Engineer: The target is a bacterial type II toxin-antitoxin system RelE/ParE family toxin.

Target sequence: MLKLNLSRDALDFLKSLPGKQYKQVVGTLFKLLELPEPHDSQPLKGYSYRRVDIGEYRIVYSVQEDELRIPLIGKRNDDDVYKRLERKEN

Starting minibinder: SELAAIGRLFERKLRRFFRKFNSAIPKAPNRTLSVKTLKPFMKKFAKLSKAEEANREAVAIATEKPPQ

The two are predicted to dock like this:
């Protein structure tokens, strides 16, 4: 099982979610800690990150040094996801 | 109604879980939660989710009234 590292942006997004959606996203985060490459995980095009989708939401993550690192949690159809990732280190 | 009261109870328990989990996340610059910190939250989350599902199933069964 991995350690969990959340960026400030990912934490702020998580805190903004209604209770049902918060439960869904946190549940997925906990599943990733035990199995970081589930069948529905896909590489994020053009980056070293992976992504999983839950309803309308997307978790962008990587695994480094026994940490599940979450630079971003956002809506799946948000066109600015890649721009926000570029402001964070690759 | 009793059903509405039970639903509000699970909402309160879930909100309490959120506050505790959010408070356990370290402040910048290092927002890393250790495995030792995470495991109790994961267990509490699983128990709350299982109890909520079981309650929804029990409520569905109790509110089924076939015509007689």
């Amino acid at each position: 099982m991995l350690k969990l590292n959340l960026s400030r942006d990912a934490l702020d997004f998580l805190k903004s979610l209604p209770g049902k959606q918060y439960k869904q996203v946190v549940g997925t985060l906990f599943k990733l800690l035990e199995l970081p490459e589930p069948h529905d995980s896909q590489p994020l095009k053009g980056y070293s990150y992976r992504r999983v989708d839950i309803g309308e939401y997307r978790i962008v993550y990587s695994v480094q040094e026994d940490e599940l690192r979450i630079p971003l949690i956002g809506k799946r159809n948000d066109d600015d996801v890649y721009k926000r990732l570029e402001r964070k280190e690759n | 109604s009793e059903l509405a009261a039970i639903g509000r109870l699970f909402e309160r328990k879930l909100r309490r879980f959120f506050r505790k989990f959010n408070s356990a996340i370290p402040k910048a610059p290092n927002r890393t939660l250790s495995v030792k910190t995470l495991k109790p939250f994961m267990k509490k989350f699983a128990k709350l989710s299982k109890a909520e599902e079981a309650n929804r199933e029990a409520v569905a069964i109790a509110t089924e009234k076939p015509p007689q």

Analyst: All structures and binding outcomes here are predictions, with no measured affinities behind them.

Engineer: What does F45→Y do in the binder's second helix?

Analyst: Predicted binding is unchanged. F45 lies against target K23, V26, G27 and F30. Tyrosine adds a hydrogen bond to the K23 backbone but loses the V26 contact. The starting design remains the parent, the best so far and the basis for the next mutant.

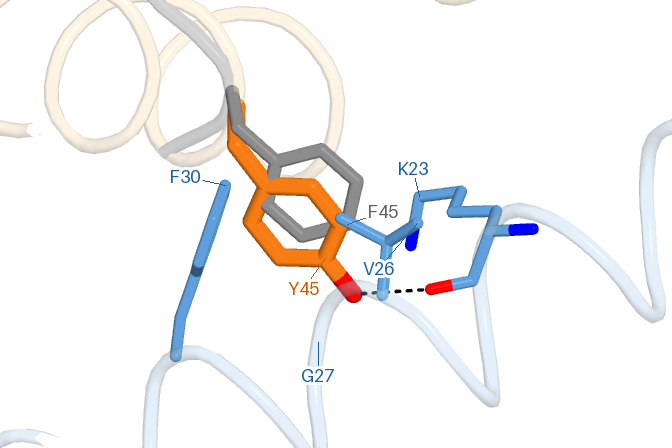
F45→Y beside target K23, V26, G27 and F30, with the old side chain gray, the new one orange and target residues blue. In every panel, a dashed line is a polar contact in that particular model; the text follows the consensus of the predictions, so the two can differ.

Engineer: And P26→E, in the first helix?

Analyst: Predicted affinity is much higher, and this mutant becomes the parent. Proline has no steady target contact, whereas glutamate forms salt bridges with target R8 and K15 and rests against L11. The charge pairing may help, but so may removing proline, which lacks the backbone NH used in helical hydrogen bonds.

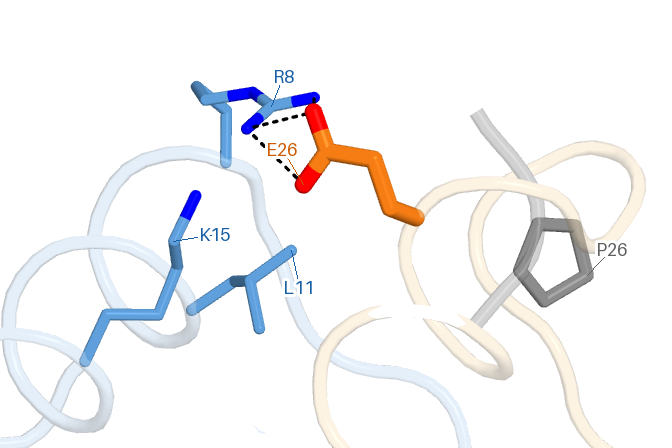
P26→E with target R8, L11 and K15.

Engineer: With E26 in place, what about F21→W in the same helix?

Analyst: That is expected to reduce affinity, so F21 stays. Phenylalanine touches target V26 and F30. Tryptophan keeps F30 and reaches L4 and Y22, but leaves V26. The larger ring may fit this hydrophobic patch less well.

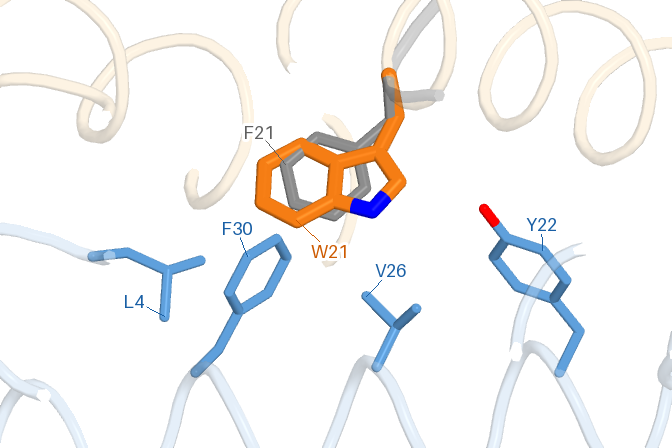
F21→W among target L4, Y22, V26 and F30.

Engineer: How does S49→W fare in the second helix?

Analyst: It is less likely to bind, by the model, and is set aside. Serine only grazes target K23, while tryptophan presses against it, as binder E52 now does too. These added contacts don't explain the decline.

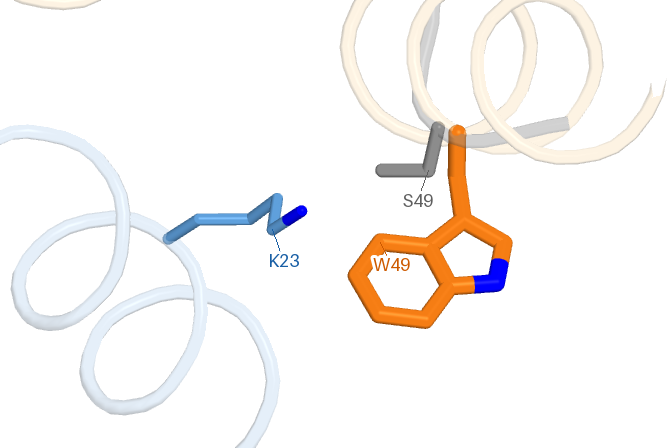
S49→W next to target K23.

Engineer: Suppose the first helix takes F18→I and E26→A together.

Analyst: Predicted affinity holds about level, and the parent stays. Isoleucine still touches target Y22 but loses F18's backbone hydrogen bond to it and the G19 contact. Alanine gives up both salt bridges. This suggests the earlier gain owes much to removing proline, although new contacts from binder F10, L14 and F17 could be compensating.

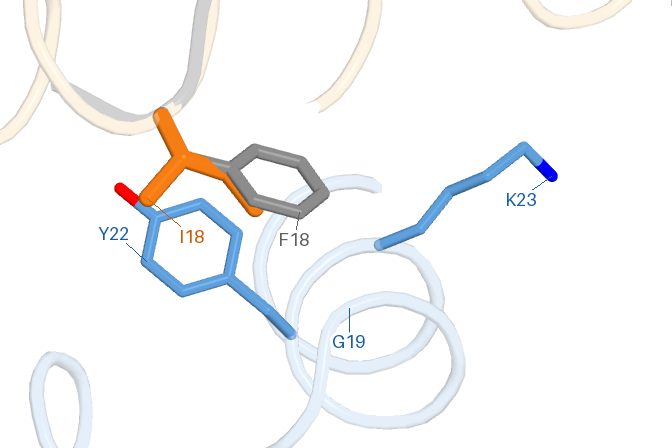
F18→I with target G19, Y22 and K23.

Engineer: What about F21→L with E52→A, one in each helix?

Analyst: The pair leaves predicted binding much the same, so neither is kept. Leucine holds on to target V26 but not F30, and alanine removes the salt bridge to target K23. Neither lost interaction seems essential in this combination.

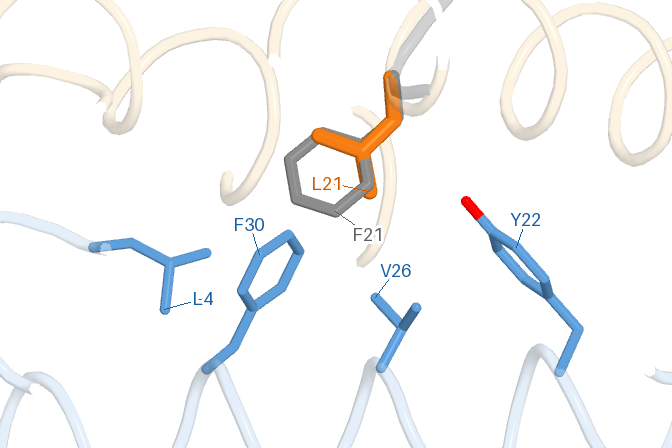
F21→L among target L4, Y22, V26 and F30.

Engineer: In the binder's loop, what does N30→D do?

Analyst: No real change in affinity is expected. Both residues make a backbone hydrogen bond to target N5, which may be why the added charge matters little.

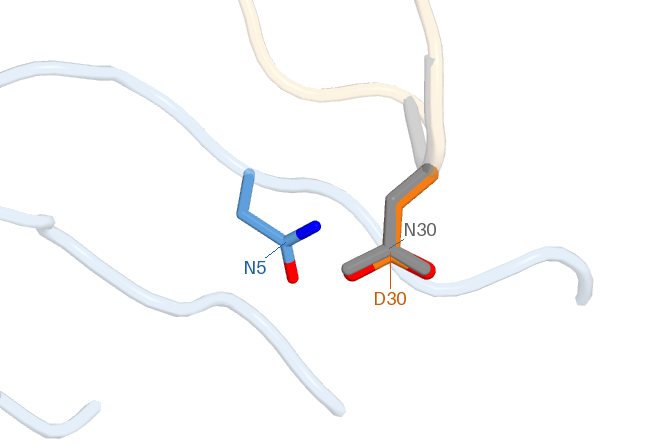
N30→D beside target N5.

Engineer: And F21→V alone?

Analyst: Predicted binding is unchanged. Valine loses target V26 and F30 and only brushes Y22, while binder F17 also lets go of F30. Position 21 appears to tolerate a smaller hydrophobic side chain better than a larger one.

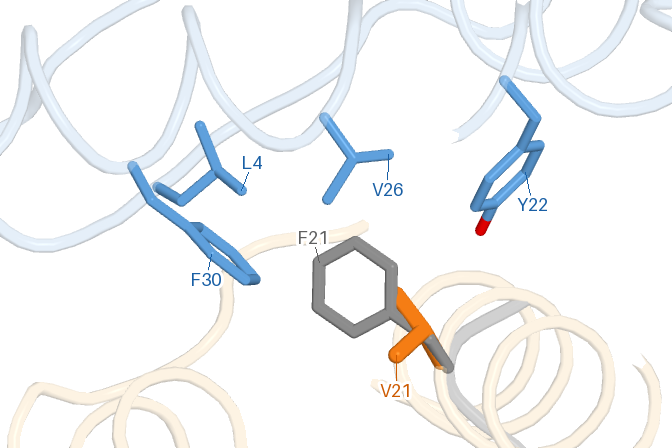
F21→V with target L4, Y22, V26 and F30.

Engineer: What happens with L38→I in the second helix?

Analyst: It is about as likely to bind as the parent, by the model. Both isomers nestle against target M1, K3, L4 and L33, so this surface seems to accept either branching pattern.

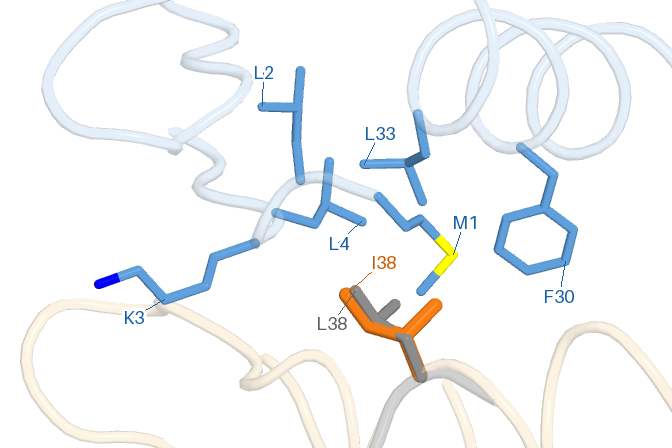
L38→I amid target M1, L2, K3, L4, F30 and L33.

Engineer: How about F18→Y?

Analyst: Predicted affinity stays about the same. Tyrosine keeps the contacts with target G19 and Y22 and adds K23. A hydrogen bond to the G19 backbone replaces the backbone bond to Y22, with no evident benefit.

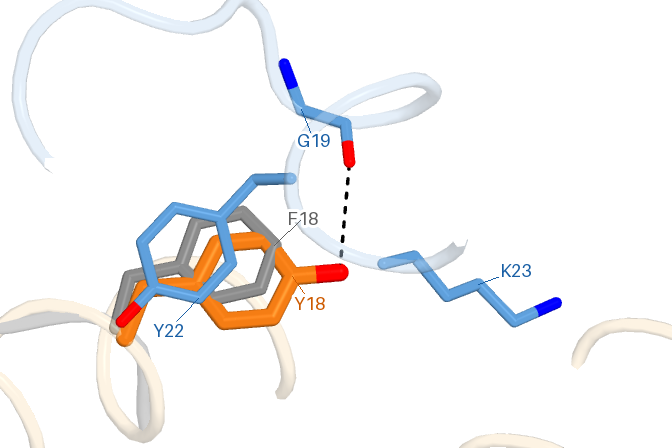
F18→Y beside target G19, Y22 and K23.

Engineer: And F18→L combined with R31→M in the loop?

Analyst: Predicted binding is reduced. Leucine touches target Y22 but loses the hydrogen bond to it and the G19 contact. Methionine keeps the backbone pairing with target L6, reaches N5 and L11, and removes a positive charge near R8. However, it loses arginine's additional hydrogen bond to L6 and its packing against L6 and S7. Since other replacements at 18 are tolerated, R31→M is the likelier cause, but no mutant isolates it.

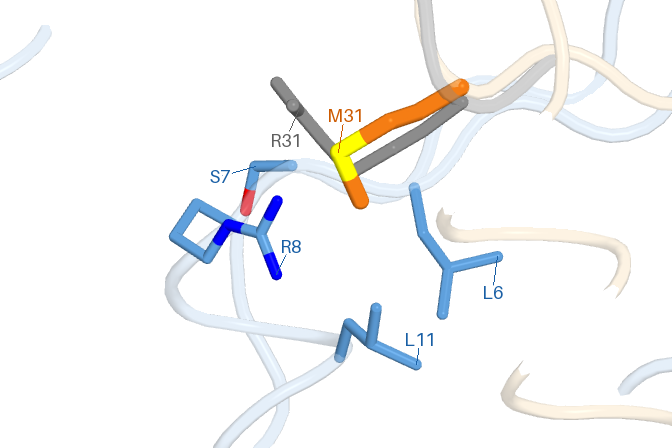
R31→M with target L6, S7, R8 and L11.

Engineer: What does T32→N do, one step along the loop?

Analyst: It makes little difference to predicted affinity. Asparagine stays against target N5 without threonine's hydrogen bond, while binder R31 gains a backbone bond to N5, possibly offsetting the loss.

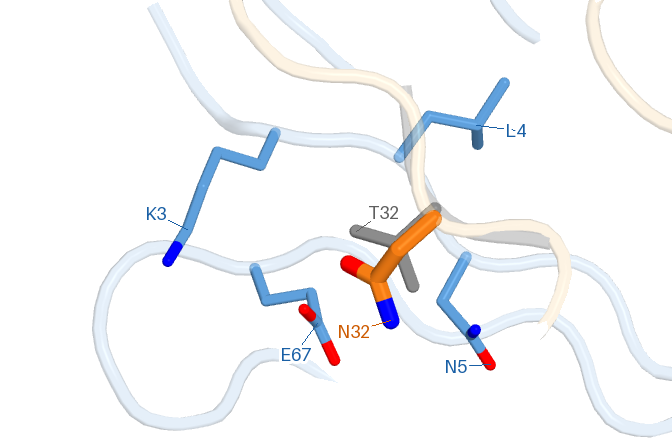
T32→N near target K3, L4, N5 and E67.

Engineer: And V35→W in the second helix?

Analyst: Predicted binding is unaltered. Either side chain rests on target M1, so the extra bulk finds no new partner, and binder M42 loses its own contact with M1.

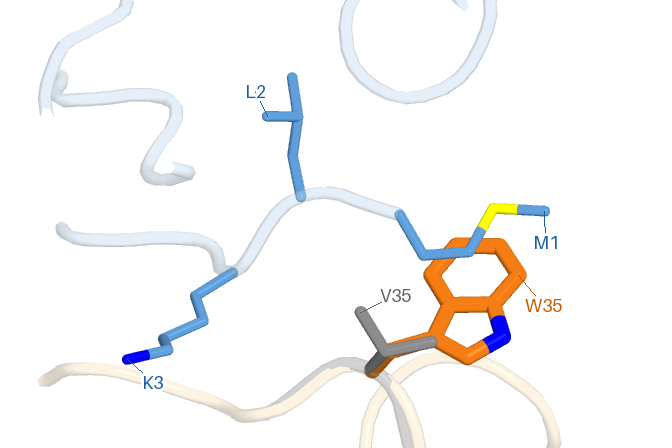
V35→W beside target M1, L2 and K3.

Engineer: What about I25→R in the first helix, with N30→Q in the loop?

Analyst: Together they are expected to reduce affinity. Arginine retains isoleucine's contacts with target L6 and L11 and hydrogen-bonds to the L6 backbone, but binder R31 loses its packing and a hydrogen bond there. Glutamine preserves the backbone bond to target N5. The two arginines may compete for L6, though the effects of the mutations can't be separated.

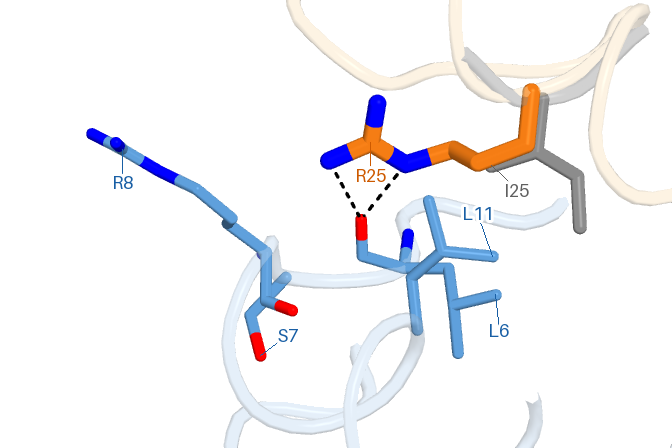
I25→R with target L6, S7, R8 and L11.

Engineer: How does the binder's loop take L33→I?

Analyst: Predicted affinity is similar, so the parent still carries only P26→E. Both residues pair backbone to backbone with target L4, an interaction that need not depend on side-chain shape.

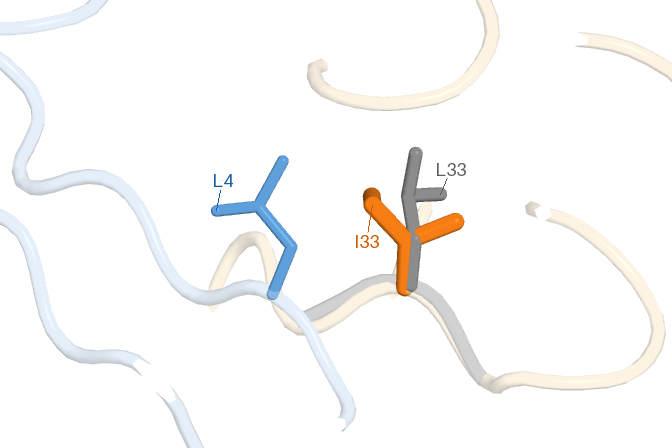
L33→I next to target L4.

Engineer: And F18→A together with E52→I?

Analyst: Predicted binding is improved, making this the new parent. Alanine still touches target Y22, though the backbone hydrogen bond and the G19 contact go. Binder L14 now meets G19, and binder F17 meets Y22. Isoleucine trades the salt bridge with target K23 for packing, plausibly along lysine's hydrocarbon stem. The small alanine may let its neighbours settle closer, but neither mutation can take the credit alone.

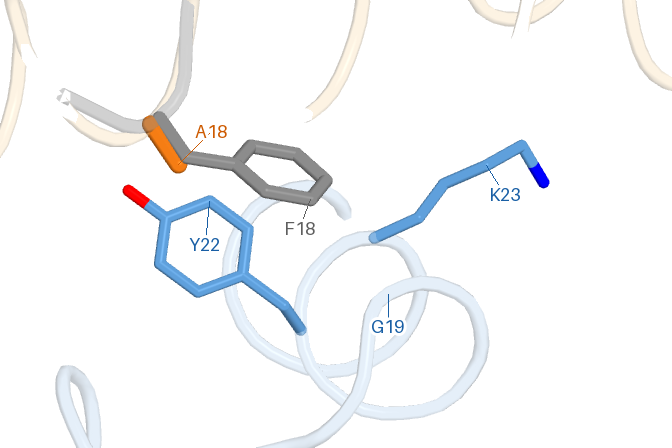
F18→A with target G19, Y22 and K23.

Engineer: Which design is best overall?

Analyst: The one carrying F18→A, P26→E and E52→I. Its predicted affinity is far higher than the starting design's, and its interface is modelled with confidence.

Final sequence: SELAAIGRLFERKLRRFARKFNSAIEKAPNRTLSVKTLKPFMKKFAKLSKAIEANREAVAIATEKPPQ

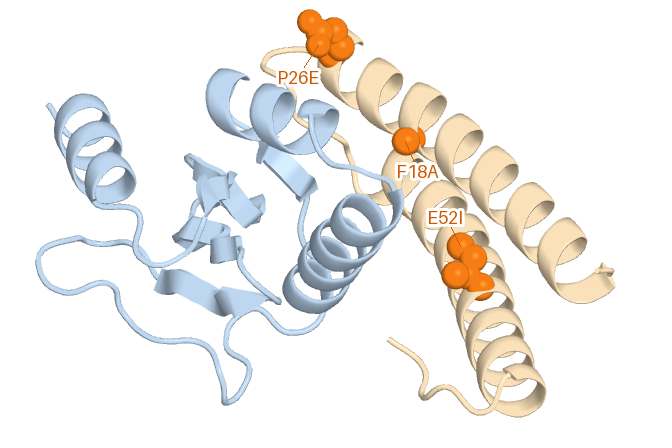
The whole final complex, with the target pale blue, the binder pale orange and the side chains from F18→A, P26→E and E52→I as orange spheres.

Engineer: So what does this target want from a binder?

Analyst: The predictions favor two helices with hydrophobic faces and a loop that pairs with the target's strand. Binder F17, F21, M42 and F45 surround target F30, binder L38 covers target M1, L4 and L33, and binder N22 hydrogen-bonds to target Y22. In the loop, binder R31 and L33 make backbone bonds to target L6 and L4, and conservative swaps at 30, 32 and 33 are tolerated.

At binder position 26, they strongly favor glutamate over proline. It complements target R8 and K15, though suiting the helix may matter as much as charge. They also favor small A18 paired with hydrophobic I52, with binder E53 supplying a salt bridge to target K23.

Beside target L6, keeping the binder's hydrophobic I25 and hydrogen-bonding R31 looks safest, although that evidence comes from double mutants. The predictions argue against tryptophan at 21 or 49, where a larger side chain makes new contacts yet lowers expected affinity.